User: The target is the cobalamin B12-binding domain-containing protein from Rhodovulum sp.

Target sequence: MGAARLQAILRELSAPWVTDAMTPADAPNVMLIVPLEEFHTLGGMSAASQLRRMGISVCLCLGQSEEEILQKVAARRFDMIAISVSCRQKLDAARRLIGEIRAAASGAVPIVIGGRVVETSDDVCALTGADHATADPREALNLCGVRAPVPAPHDRLARI

Starting minibinder: RRFTLEELREIFERVFEGAGPPPSEEKIRQYADFLNDPPATEEDFQEVVRYLERVAERRRAAQ

Predicted starting complex, target first:
């Protein structure tokens, strides 16, 4: 579906589209990549909402192609990129994506692997070239040196 | 912008036309929570719809 179908749906529903909130230009800027569809997208969406409440600018990528992700990486600087990976069989694809992200980024960016795979594997960073492996967004921020402008609402955030 | 559950249900039903059942009421509520608190930007909303369209396309291709 392209922009035309989305616009047709919005027009038919008569739903006004108004954006009245902006994250400051100097806020920490984070990308969350969720390559799998159903079960991981809700966790990623919840994590994104919580990070946004902490004053972090979040670029959420739900099932986007590598080309789409790399275009965003080339166009914007990110203070952290997190990739949700569900199982060991997908670590080779994550390794390839990480290599391409590093080539496309304008500077060094910390890359974190999250998702279910970190619960079942101890060697994720070695296998993928990620800088860190954790499903805990607070730990990911700390490891990447990202300081949230607003404190977290509680000690635990939704898993990446 | 805040979305009502009815608005989201209508949007999702149209996205999933011919693709089997749309998201359950529980999932619609979870999407509403994401889009409404904090209020979503246009980019956030477009990303959600784009994702759901890909899910719908995969289901149609599998039929």
């Amino acid at each position: 579906m392209g922009a035309a179908r989305l616009q047709a749906i919005l027009r038919e529903l008569s739903a006004p589209w108004v954006t009245d909130a902006m994250t400051p230009a100097d806020a920490p800027n984070v990308m969350l990549i969720v390559p799998l569809e159903e079960f991981h997208t809700l966790g990623g969406m919840s994590a994104a909402s919580q990070l946004r409440r902490m004053g972090i600018s979040v670029c959420l990528c739900l099932g986007q192609s590598e080309e789409e992700i790399l275009q965003k990486v080339a166009a914007r600087r990110f203070d952290m990129i997190a990739i949700s990976v569900s199982c060991r069989q997908k670590l080779d694809a994550a390794r390839r994506l990480i290599g391409e992200i590093r080539a496309a980024a304008s500077g060094a960016v910390p890359i974190v692997i999250g998702g279910r795979v970190v619960e079942t594997s101890d060697d994720v960073c070695a296998l993928t070239g990620a800088d860190h492996a954790t499903a805990d967004p607070r730990e990911a921020l700390n490891l990447c040196g990202v300081r949230a402008p607003v404190p977290a609402p509680h000690d635990r955030l939704a898993r990446i | 912008r805040r979305f009502t559950l009815e608005e989201l249900r209508e949007i999702f039903e149209r996205v999933f036309e011919g693709a089997g059942p749309p998201p359950s009421e529980e999932k619609i509520r979870q999407y509403a929570d994401f889009l409404n608190d904090p209020p979503a930007t246009e980019e956030d909303f477009q990303e959600v719809v784009r994702y759901l369209e890909r899910v719908a396309e995969r289901r149609r291709a599998a039929q």

Expert: Every structure and binding outcome here is a computed estimate, presumably a reasonable one, and none is measured.

User: What is the expected outcome of leucine in place of the binder's Glu42?

Expert: Predicted binding is about the same, so the starting sequence remains the working design. Glu42, in helix 3, rests against the target's Trp17. Leucine keeps that contact and reaches the target's Leu10, but the extra hydrophobic packing brings no evident benefit.

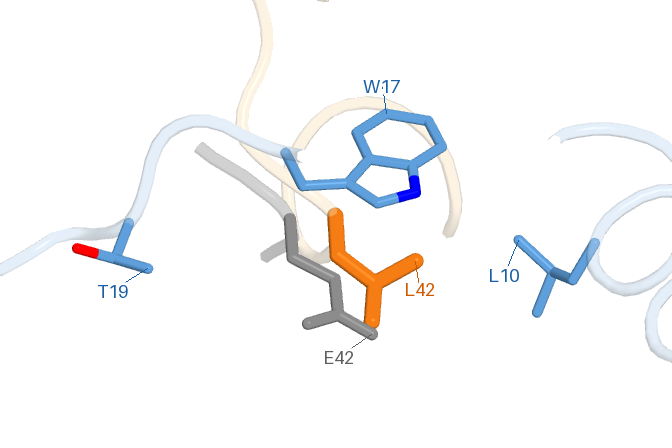
Leucine in place of Glu42 near the target's Leu10 and Trp17, with the old side chain gray, the new one orange and target residues blue. The close-ups each come from a single predicted structure, whose polar contacts are dashed; the text goes by what most predictions agree on, which may be fewer bonds.

User: Does isoleucine in place of Val55 reduce affinity?

Expert: No, predicted affinity increases, and this becomes the working design. Val55, in helix 3, only grazes the target's Glu38, whereas isoleucine packs against both Glu38 and Leu36. Its extra carbon probably fills space beside this target loop, although the binder's Tyr51 loses a hydrogen bond to the target's Thr41.

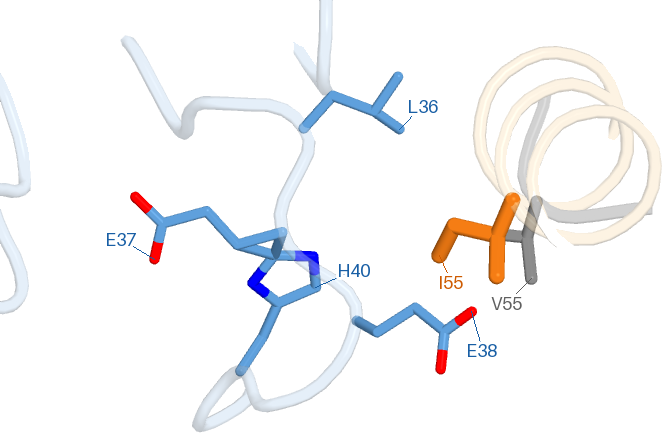
Isoleucine in place of Val55, with the target's Leu36, Glu37, Glu38 and His40.

User: Explain what serine in place of Arg54 does.

Expert: It is predicted to impair binding and is dropped. From helix 3, arginine lies against the target's Leu36, hydrogen-bonds to the Gly63 backbone and forms a salt bridge with Glu68. The variant has no reliable pose, but short, neutral serine presumably cannot replace those interactions.

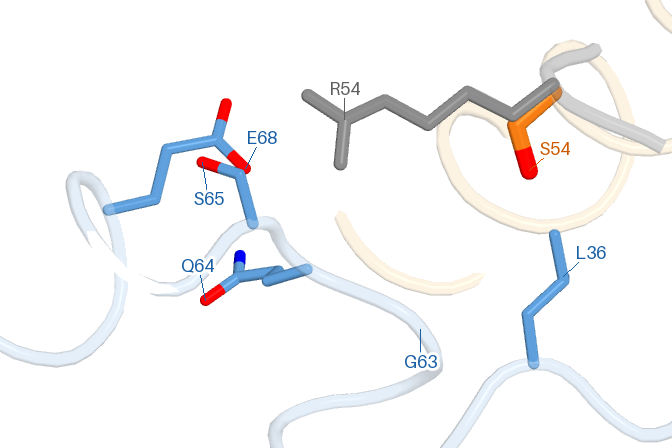
Serine in place of Arg54, with the target's Leu36, Gly63 and Glu68.

User: Would lysine in place of Asp44 beat the working design?

Expert: Probably not; it is expected to fall short. Asp44, in helix 3, forms a salt bridge with the target's Arg52, while lysine merely brushes the target's Ser49. The binder's Glu47 also loses its hold on the target's Leu62. Replacing an attractive charge with a repulsive one is the likely cause.

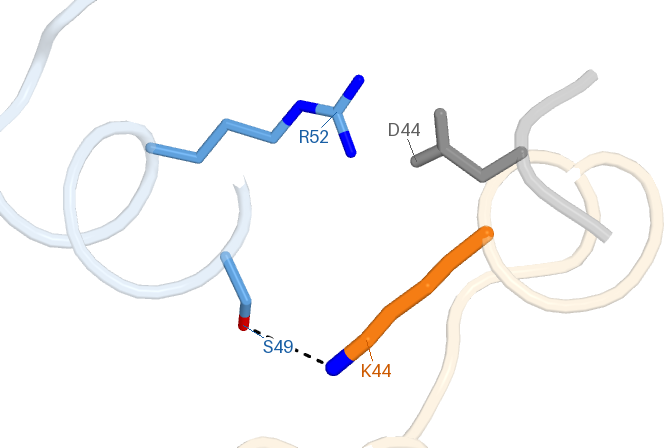
Lysine in place of Asp44, with the target's Ser49 and Arg52.

User: What should we expect from valine in place of Ala40 with phenylalanine in place of Arg54?

Expert: Greatly diminished binding is expected, so neither is kept. Ala40, in the loop before helix 3, lightly touches the target's Trp17 and Val18. No dependable pose emerges. Phenylalanine, like serine, cannot supply arginine's salt bridge or side-chain hydrogen bond, but valine may share the blame.

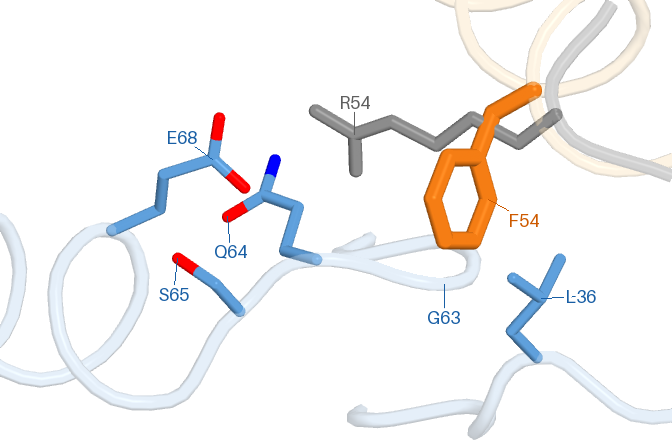
Phenylalanine in place of Arg54, laid onto the earlier design's pose, with the target's Leu36, Gly63 and Glu68.

User: Do tryptophan in place of Glu42 and isoleucine in place of Gln46 reduce affinity?

Expert: Yes, modelled affinity decreases, and both are dropped. Tryptophan extends the contact with the target's Trp17 to Leu10, Leu13 and Ser14. Isoleucine, a turn along helix 3, touches the target's Leu10 as glutamine does. Contacts shift around the binder's N-terminus and helix 1, but do not clearly explain the decline.

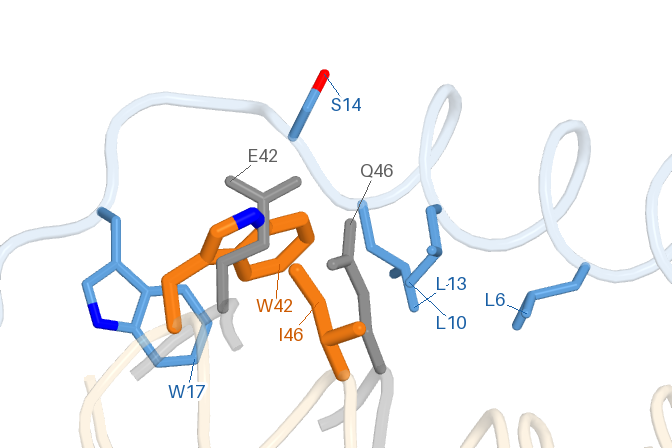
Tryptophan in place of Glu42 and isoleucine in place of Gln46, with the target's Leu10, Leu13, Ser14 and Trp17.

User: Explain what leucine in place of Phe34 and alanine in place of Val48 do.

Expert: They severely impair predicted binding, leave the pose uncertain and are discarded. Phe34, in helix 2, sits against the target's Met45 and Leu60, while Val48, in helix 3, skims Met45 and Leu62. Shrinking both may leave this hydrophobic patch poorly filled, though their effects cannot be separated.

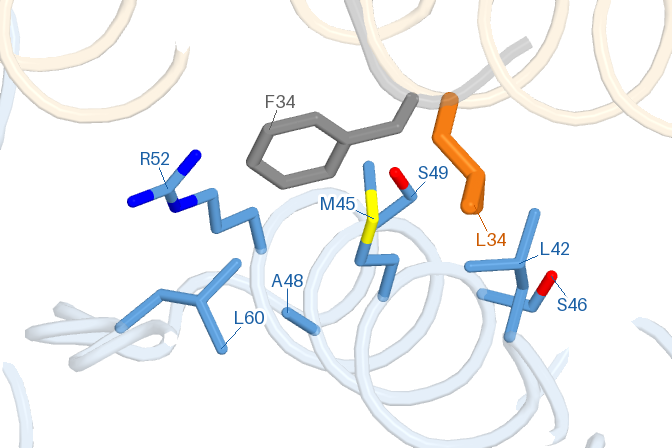
Leucine in place of Phe34, laid onto the earlier design's pose, with the target's Met45 and Leu60.

User: If built, would valine in place of Gln30 with aspartate in place of Glu42 beat the working design?

Expert: Probably not; they are predicted to be even, so the working design stands. Valine, in helix 2, keeps glutamine's contact with the target's Leu42 and adds Met45. Aspartate stays against the target's Trp17 and adds a hydrogen bond to it. Losses elsewhere, including the binder's Phe45 contact with the target's Ile9, may offset these gains.

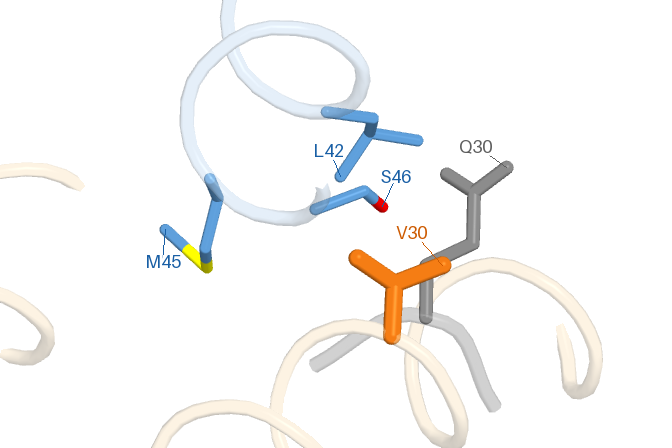
Valine in place of Gln30, with the target's Leu42, Met45 and Ser46.

User: What is the likely outcome of glutamate in place of Val15 with tryptophan in place of Thr41?

Expert: The variant is predicted to bind much more weakly, and neither edit is carried forward. Val15, in helix 1, just reaches the target's Arg5 and Ile9. The binder's Thr41, in the loop before helix 3, rests on the target's Val18 and Thr19. With no trustworthy pose, a partly buried charge and a crowded tryptophan are both only possibilities.

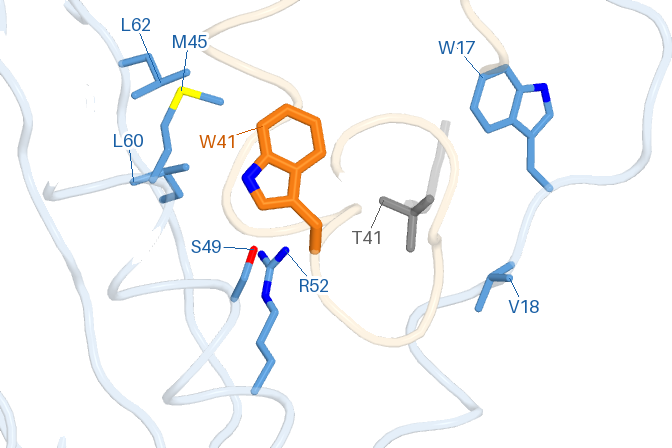
Tryptophan in place of Thr41, laid onto the earlier design's pose, with target residues including Trp17, Val18 and Arg52.

User: Does glutamine in place of Arg58 reduce affinity?

Expert: Yes, computed affinity falls, so arginine stays. From late in helix 3, it packs against the target's Leu36 and hydrogen-bonds to that residue's backbone. Glutamine makes only glancing contact, suggesting that arginine's reach matters.

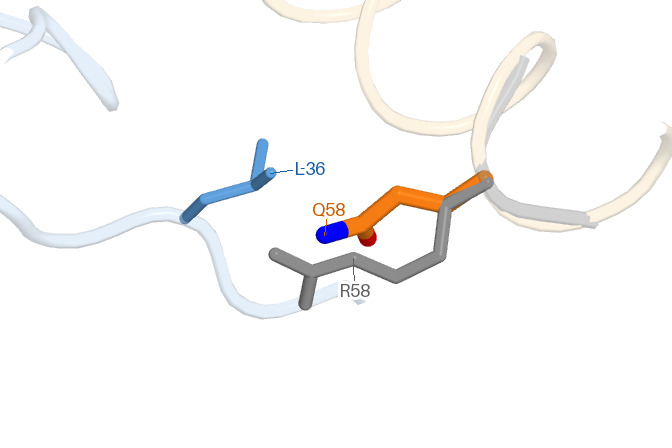
Glutamine in place of Arg58, with the target's Leu36.

User: Explain what methionine in place of Phe34 and lysine in place of Arg59 do.

Expert: They are expected to impair binding sharply, and are set aside. The edits remove the ring against the target's Met45 and Leu60 and alter the helix 3 partner in a salt bridge with the target's Glu38. Lysine preserves the charge, but no convincing pose shows whether the bridge survives.

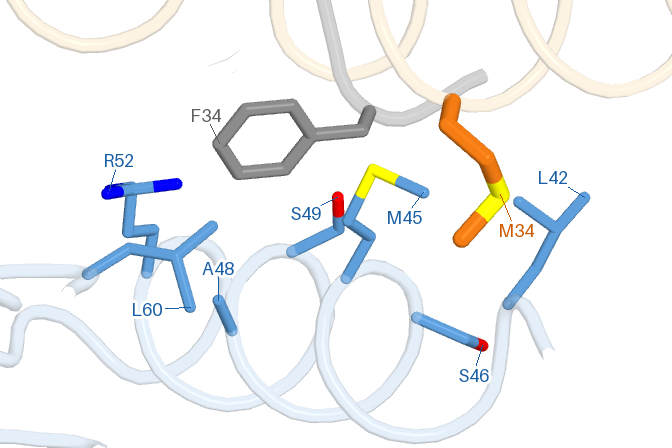
Methionine in place of Phe34 in the paired variant, with the target's Met45 and Leu60.

User: Would methionine in place of Phe34 alone beat the working design?

Expert: Probably not; it is predicted to fall far short, again without a reliable pose, so Phe34 stays. This edit suffices for a large loss, leaving lysine's effect unknown. Methionine and leucine are both hydrophobic, so the target's Met45 and Leu60 seem to need the ring's size and flat shape.

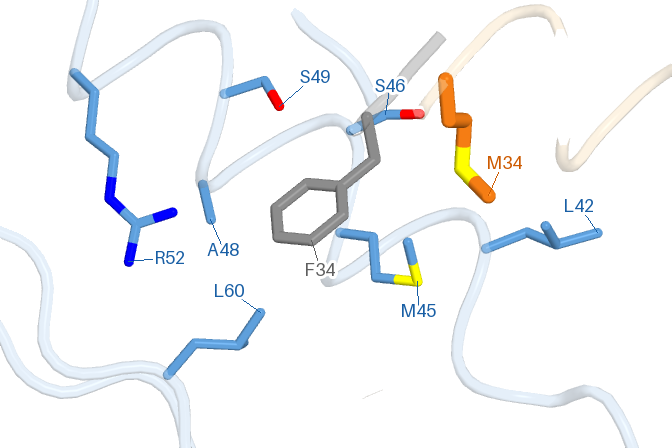
Methionine in place of Phe34 alone, with the target's Met45 and Leu60.

User: What is the expected outcome of valine in place of Pro39?

Expert: Predicted binding improves greatly, making this the working design. Pro39, in the loop between helices 2 and 3, hardly touches the target's Val18. Valine instead packs against the target's Ser49 and Arg52, and the binder's Phe16 and Pro23 gain contact with the target's Phe39. Removing proline's backbone constraint may let the binder settle more snugly.

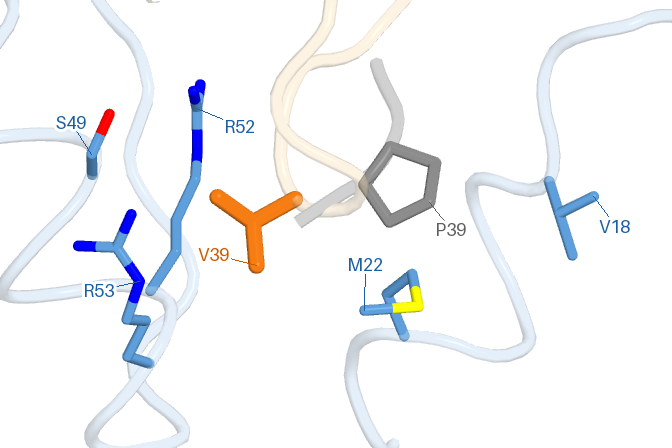
Valine in place of Pro39, with the target's Val18, Ser49 and Arg52.

User: Does alanine in place of Glu47 reduce affinity?

Expert: No, predicted affinity holds steady, and the working design keeps glutamate. From helix 3, Glu47 hydrogen-bonds to the target's Gln64 and Leu62 backbone and forms a salt bridge with Lys72. Alanine only brushes the target's Leu60 and Leu62. Perhaps those polar bonds barely repay the cost of taking glutamate out of water.

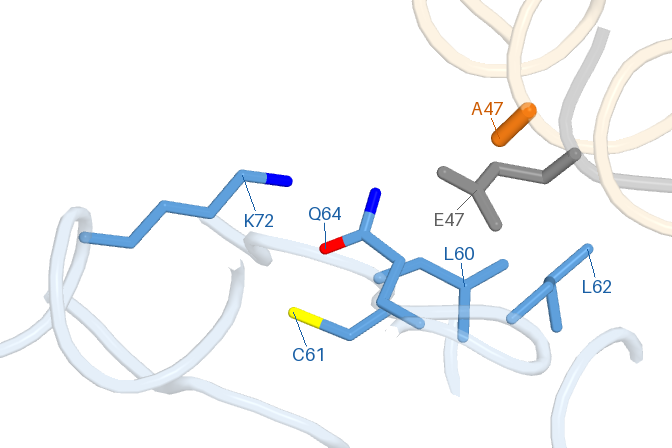
Alanine in place of Glu47, with the target's Leu62, Gln64 and Lys72.

User: Explain what phenylalanine in place of Arg2 does.

Expert: It leaves predicted binding about the same and is not adopted. Arg2, in the N-terminal loop, lies against the target's Trp17. Phenylalanine finds no lasting contact, but the binder's Arg1 picks up Trp17, which may compensate.

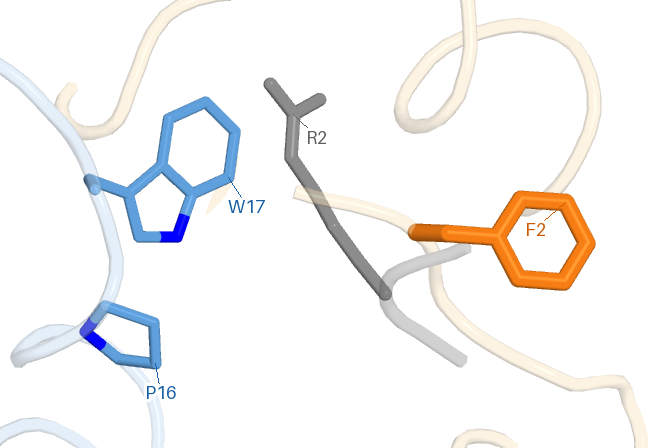
Phenylalanine in place of Arg2, with the target's Pro16 and Trp17.

User: Would glutamine in place of Lys27 with phenylalanine in place of Tyr31 beat the working design?

Expert: Most likely, yes, going by the predictions, and both helix 2 edits are kept. Glutamine touches the target's Phe39 as lysine does. Phenylalanine retains tyrosine's packing against the target's Met45 but gives up its hydrogen bond to the target's Thr41. Less charge and polarity may suit this hydrophobic surface, though neither edit can be credited individually.

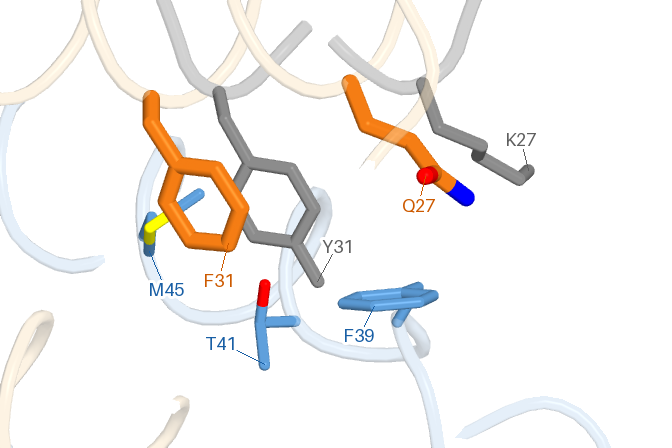
Glutamine in place of Lys27 and phenylalanine in place of Tyr31, with the target's Phe39, Thr41 and Met45.

User: Which design comes out best overall?

Expert: That last one, carrying Gln27, Phe31, Val39 and Ile55. It is predicted to bind far better than the start, with a confidently modelled interface.

Final sequence: RRFTLEELREIFERVFEGAGPPPSEEQIRQFADFLNDPVATEEDFQEVVRYLERIAERRRAAQ

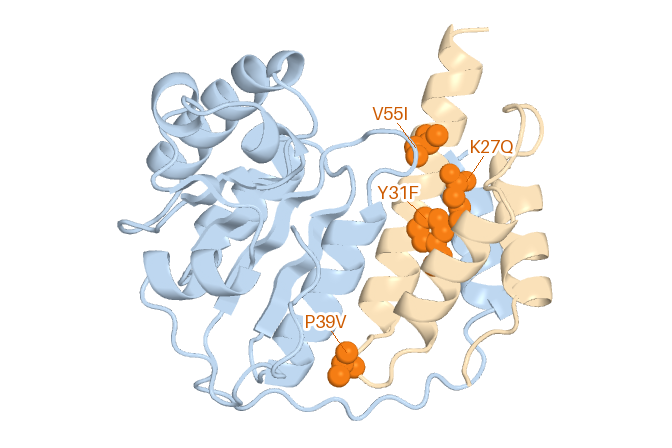
The final complex, with the target pale blue, the binder pale orange and side chains that differ from the start as orange spheres.

User: What does this target want from a binder?

Expert: The predictions favor well-fitted hydrophobic side chains: Phe34 against the target's Met45 and Leu60, Val39 against its Ser49 and Arg52, and Ile55 against its Leu36 and Glu38. Gln27 and Phe31 are favored as a pair. The binder's Phe45 and Tyr51 also pack into the modelled interface, but are untested.

Among polar contacts, they favor acidic Asp44 opposite the target's Arg52, and long arginines at binder positions 54 and 58 to reach the target's Glu68 and the backbones of Gly63 and Leu36. Binder positions 2 and 47 appear more forgiving.

They argue against losing the ring at 34, reversing the charge at 44 or replacing those two arginines. Extra contacts alone, as at binder position 42, do not ensure better predicted binding.